Scientist: The target is a DUF3144 domain-containing protein from Xanthomonadaceae.

Target sequence: MSQQDTPAPGTVGTPLDPAFFDCVNQYLELTNKHAQQHGLKRTSIAALYAAARFNAHVYLSVEGDAAAARSEFLDYMTTLYRRMLNEHLDGLGQERNIAVGESELAAEYAALQAAQAAAANADKPE

Starting binder: SIFREFYYNYTMSQYEKLIEQAEEILKKAIENGASPRTIRKIAEALETIQKMMEEFKEEFFKQ

The two are predicted to dock like this:
Amino acid sequence: MSQQDTPAPGTVGTPLDPAFFDCVNQYLELTNKHAQQHGLKRTSIAALYAAARFNAHVYLSVEGDAAAARSEFLDYMTTLYRRMLNEHLDGLGQERNIAVGESELAAEYAALQAAQAAAANADKPE
Amino acid sequence: SIFREFYYNYTMSQYEKLIEQAEEILKKAIENGASPRTIRKIAEALETIQKMMEEFKEEFFKQ
Repeated sequence: MSQQDTPAPGTVGTPLDPAFFDCVNQYLELTNKHAQQHGLKRTSIAALYAAARFNAHVYLSVEGDAAAARSEFLDYMTTLYRRMLNEHLDGLGQERNIAVGESELAAEYAALQAAQAAAANADKPE
Repeated sequence: SIFREFYYNYTMSQYEKLIEQAEEILKKAIENGASPRTIRKIAEALETIQKMMEEFKEEFFKQ
């Protein structure tokens, strides 16, 4: 739990920098604490509720025409969250050696998986 | 909107990570003396990922 002297992000369009992940890790530490106190299922829903409320607040703070942009906001946010769920389900499943079914991102991974398979077969003596 | 831009930037960063991973696989295969057929398969995979990224960009800016 040390505060490191980390440069602030200086550029727009760098959303996955160290400062972003530091924030994510702090949120995860909080959800882990709440899961110990209240259980995984209740904590999962509370985190989702909090995220939705905060993002609605941000939308209303920055949107000049909230009624007109409502559908676009909902579409981008739900699409982004669904993508993140696929990414983490795929990653955690692989990391934990758990079969998680076919990813909705399979087309994006297919070429990388072919490259990995080609490299792996080249290294196998038989 | 800010949410549209974040969606685009997040998705692009994920494609860039896939490209970096494929580039590293290709580099190591060349350094290790992999067969021309293996190198070609890896290079084709890299090209496919690059095309997916470009198609995402084109569709995103279309409408």

Colleague: All structures and binding effects here are computed, not measured.

Scientist: Consider I2Y in the binder. Does it raise, lower or preserve predicted binding?

Colleague: Roughly preserves it. I2 only grazes the target's V62, and tyrosine finds no steady partner, so there seems little to lose. The starting design remains the current lead.

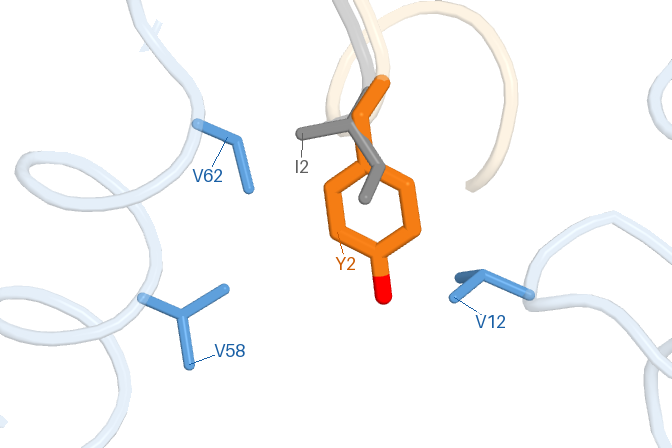
I2Y near target V12, V58 and V62, with the old side chain gray, the new one orange and target residues blue. Each close-up shows one of several predicted models, with close polar atoms joined by dashes; the discussion ignores those that don't recur across predictions.

Scientist: True or false: Q14K is predicted to bind less well than the current lead.

Colleague: False; it is predicted to bind better and becomes the lead. In the first helix, Q14 rests against target E87. Lysine keeps that contact, adds a salt bridge and packs against target R83. The charge pairing probably explains the gain.

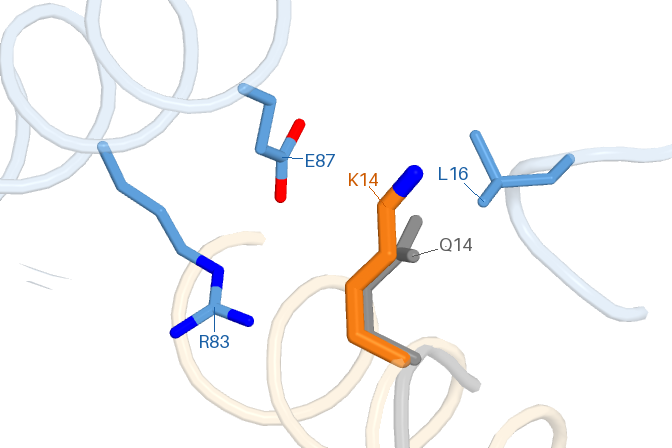
Q14K with target L16, R83 and E87.

Scientist: With A34F, is predicted binding increased, decreased or unchanged?

Colleague: Essentially unchanged. The loop alanine has no steady contact, whereas phenylalanine reaches target A119 and A122. That extra packing brings no clear benefit, and the lead stays.

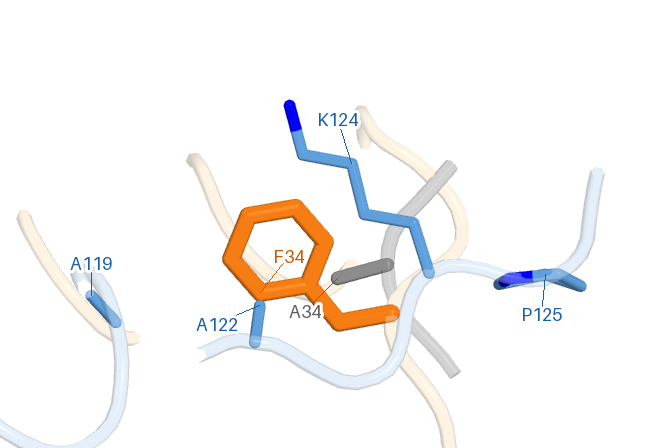
A34F with target A119, A122, K124 and P125.

Scientist: Your verdict on F6R+K14F+Y15N+S35W: tighter, looser or the same?

Colleague: Looser, as modelled, so we drop it. Arginine gives up F6's packing on target P15 and L80. F14 finds new neighbors but cannot form the salt bridge, N15 loses Y15's hydrogen bond and packing with target E108, and W35 hardly reaches the target. Any of these losses could contribute.

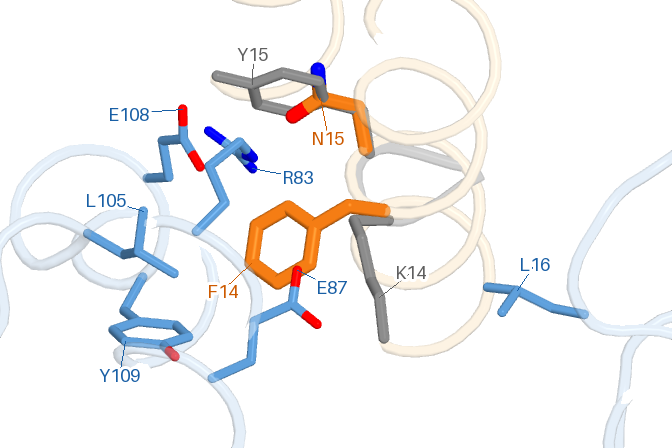
K14F and Y15N with target R83, E87, E108 and nearby residues.

Scientist: Is F6Y+Y10D+L18F+I49V predicted to strengthen or weaken binding?

Colleague: To weaken it greatly; the lead stays. No reliable bound arrangement emerges, so the new contacts are unknown. Y10D is a suspect: the tyrosine lies against target L16, L80, R83, M84 and E87, hydrogen-bonding to E87. Aspartate would cover less and could repel that glutamate, though the other mutations may share the blame.

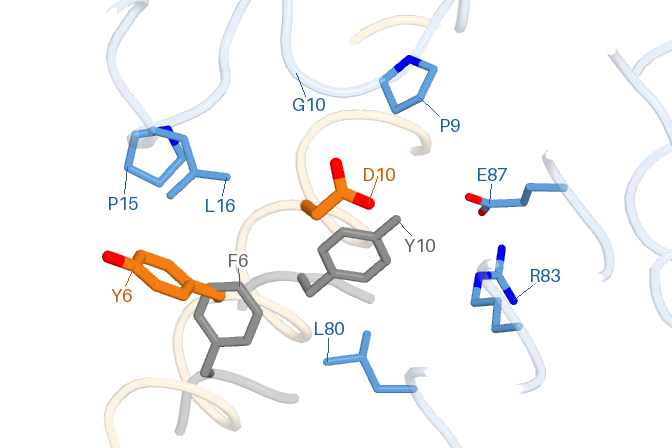
Y10D and F6Y with target L16, L80, R83, E87 and nearby residues.

Scientist: Is S13T+A34F+K41E+A45Q affinity-enhancing, affinity-reducing or neutral?

Colleague: Predicted to be affinity-enhancing, and all four carry forward. T13 packs on target L16, which serine only brushes. In the second helix, Q45 adds target A111 to alanine's contacts with A114 and A115, while E41 touches target A118 as lysine does. F34 again reaches target A119 and A122. Fuller coverage of these nonpolar surfaces may help, but no single mutation can take the credit.

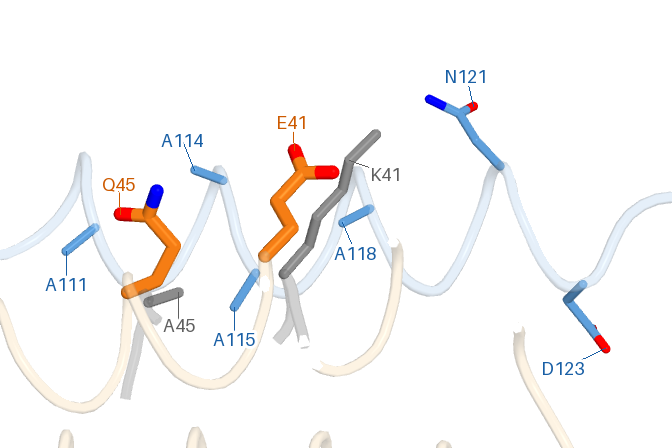
A45Q and K41E with target A111, A114, A115, A118 and nearby residues.

Scientist: Consider I2Y+K17Q+N32K. Does it raise, lower or preserve predicted binding?

Colleague: Raises it, giving a new lead. Neither Y2 nor Q17 holds a steady contact, but K32 forms a salt bridge with target D123 where asparagine has no partner. That is the likeliest cause, although it is not tested alone.

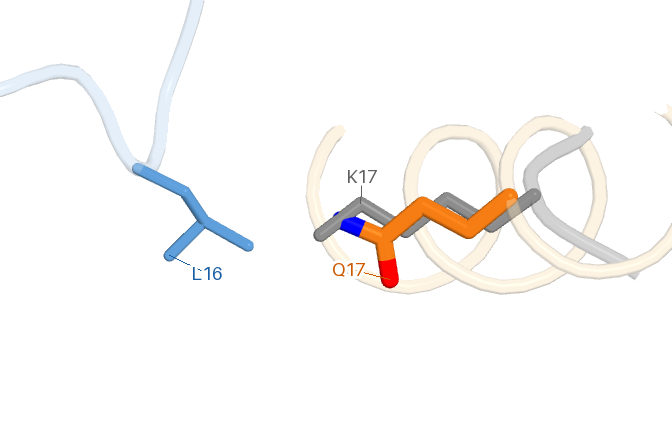
K17Q with target L16.

Scientist: True or false: F6M+Y15K+K32N+I49F is predicted to bind less well than the current lead.

Colleague: True, predicted binding falls, and the lead stays. N32 loses the bridge to target D123. K15 gains one with target E108 but sits near the like charge of R83. F49 trades isoleucine's packing on target A111 and L112 for E108, and M6 trades target P15 for M77. The new bridge apparently cannot offset the rest.

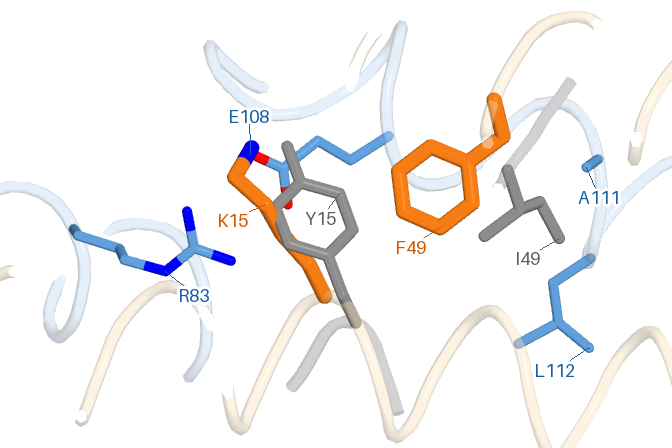
Y15K and I49F with target R83, E108, A111 and L112.

Scientist: With T11V, is predicted binding increased, decreased or unchanged?

Colleague: Increased, so V11 joins the lead. Threonine only skims target R83, while valine packs against it. Replacing a hydroxyl with a methyl plausibly suits the hydrocarbon part of arginine's side chain. The gain comes even though binder Y15 loses its hydrogen bond to target E108.

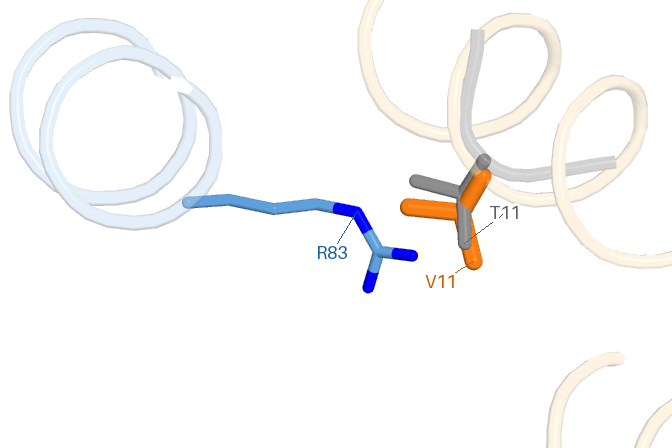
T11V with target R83.

Scientist: Your verdict on I25T: tighter, looser or the same?

Colleague: About the same, as computed, and we keep the lead. Isoleucine touches target A115 and Q116; the smaller threonine retains only A115. The Q116 contact seems dispensable.

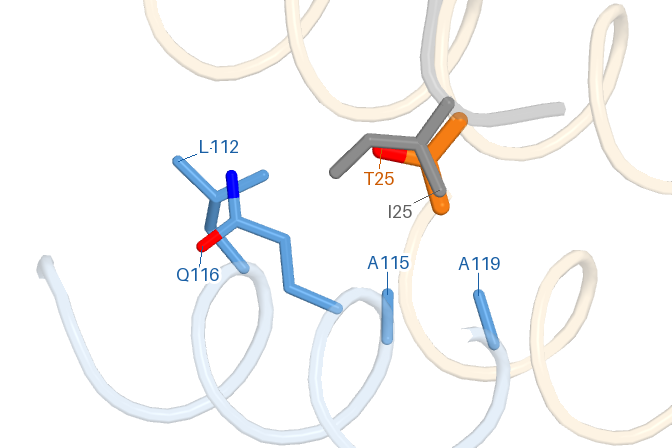
I25T with target L112, A115, Q116 and A119.

Scientist: Is E47R predicted to strengthen or weaken binding?

Colleague: Neither, so the lead stands. This second-helix position has no steady target contact with either side chain, which probably explains why reversing its charge matters little.

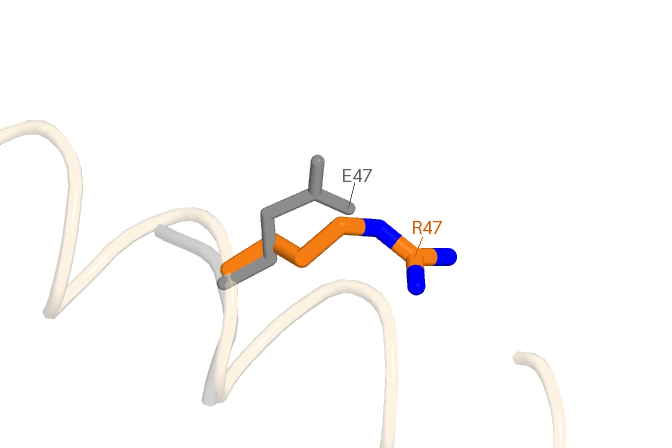
E47R, with no target residue close enough to draw.

Scientist: Is I25T+I39V+F61A affinity-enhancing, affinity-reducing or neutral?

Colleague: Neutral in the predictions, and not adopted. T25 again keeps target A115 alone. Positions 39 and 61 lack steady target contacts before and after, so trimming them removes no interface packing.

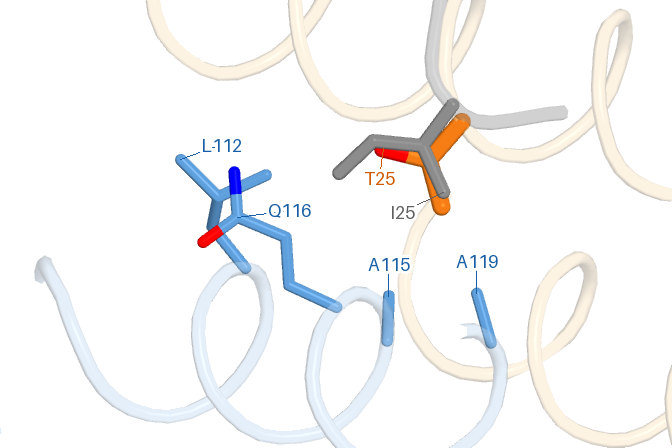
I25T with target L112, A115, Q116 and A119.

Scientist: Consider Y7F+T13Q+Q21K. Does it raise, lower or preserve predicted binding?

Colleague: Roughly preserves it, leaving the lead in place. F7 keeps tyrosine's contacts with target Y76, T79 and L80, suggesting that the hydroxyl is unnecessary. K21 touches target L112 as glutamine does. Q13 adds packing on target T14 and a hydrogen bond to L16's backbone, without a net gain.

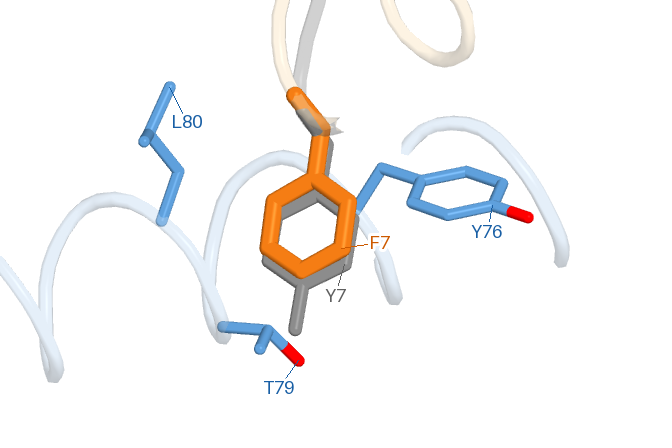
Y7F with target Y76, T79 and L80.

Scientist: True or false: S1M+Y10V+K14E+L18I is predicted to bind less well than the current lead.

Colleague: True, far less well in the prediction, so we discard it. V10 loses the tyrosine's broad packing and hydrogen bond, barely reaching target L80. E14 pairs with target R83 but lies near the negative E87 and E108. Both changes look costly, probably outweighing the packing that M1 and I18 add.

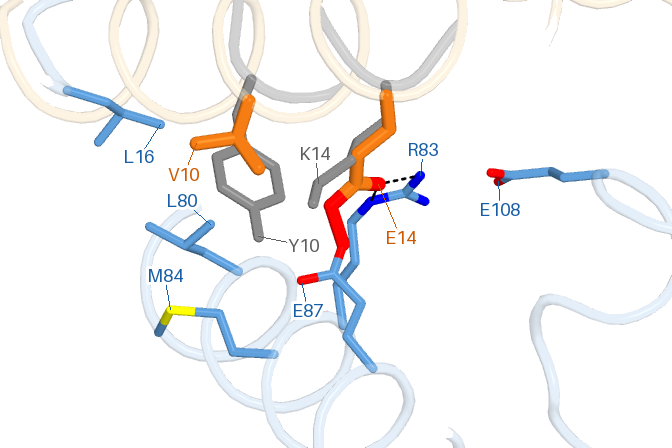
Y10V and K14E with target L16, L80, R83, M84, E87 and E108.

Scientist: With R4M+F6A+Q21F+F60L, is predicted binding increased, decreased or unchanged?

Colleague: Decreased; the lead stays. M4 still packs on target Y76 but loses arginine's hydrogen bond, and alanine gives up F6's contact with target L80. F21 and L60 keep their predecessors' partners, so positions 4 and 6 are the likelier causes.

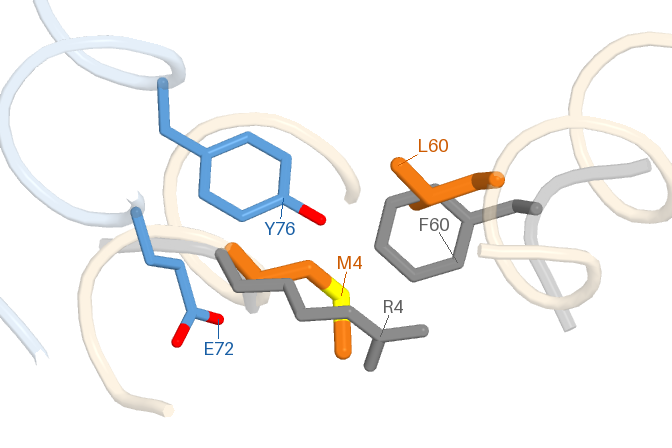
R4M and F60L with target E72 and Y76.

Scientist: Your verdict on F3L+A22M+T38L: tighter, looser or the same?

Colleague: Much looser, as modelled, and not kept. F3 nestles among target V58, Y59, F73 and M77. Leucine picks up Y76 but loses V58 and Y59, perhaps because it fills this hydrophobic site less well. M22 and L38 add packing, although binder I49 loses target L112, so F3L may not be solely responsible.

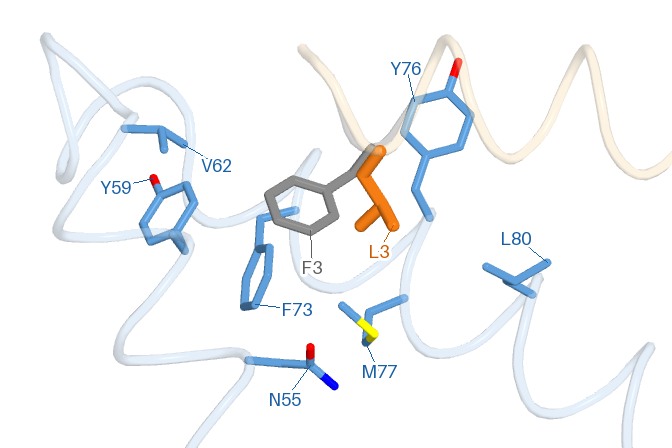
F3L with target Y59, F73, Y76, M77 and nearby residues.

Scientist: Is Y8F+N9Q+K27R+M52L predicted to strengthen or weaken binding?

Colleague: To weaken it, so the lead holds. Positions 8 and 27 have no steady contacts either way, Q9 keeps target P15, and L52 touches target A107 instead of methionine's partner, E108. These small shifts do not clearly explain the decline.

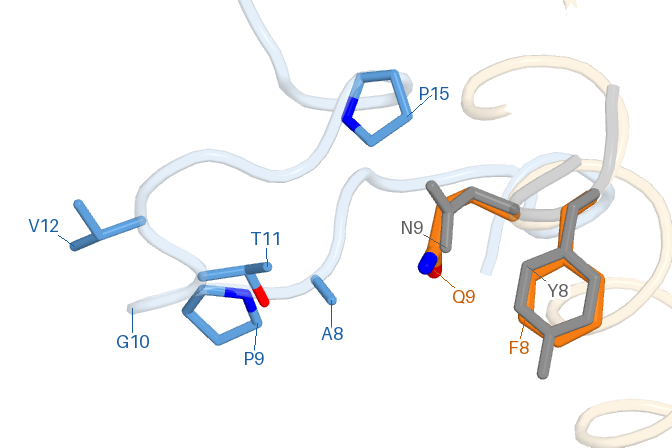
N9Q and Y8F with target P15, V12 and nearby residues.

Scientist: Which design comes out best overall?

Colleague: The lead established by T11V, predicted to bind far better than the start. It carries I2Y+T11V+S13T+Q14K+K17Q+N32K+A34F+K41E+A45Q.

Final binder: SYFREFYYNYVMTKYEQLIEQAEEILKKAIEKGFSPRTIREIAEQLETIQKMMEEFKEEFFKQ

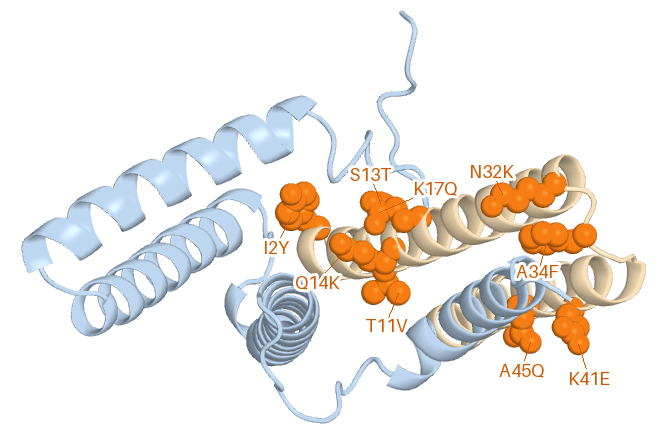
The final complex, with the target pale blue, the binder pale orange and side chains that differ from the start as orange spheres.

Scientist: What does this target want from a binder?

Colleague: The predictions favor aromatic side chains along the binder's first helix: F3 among target V58, Y59, F73 and M77, F6 and a ring at 7 against target L80, and Y10 spanning target L16 to E87. They favor valine at binder position 11 against target R83, and lysines at 14 and 32 facing target E87 and D123. Further along, binder L18, Q45 and I49 cover the target helix around A111, L112 and A115.

The clearest single-mutation evidence supports K14 and V11; the other preferences rest on contacts and combined mutations. Binder positions 2, 25 and 47 appear tolerant. The predictions argue against shrinking the rings at 3, 6 or 10, placing negative charge beside target E87, or assuming that an extra contact means tighter binding.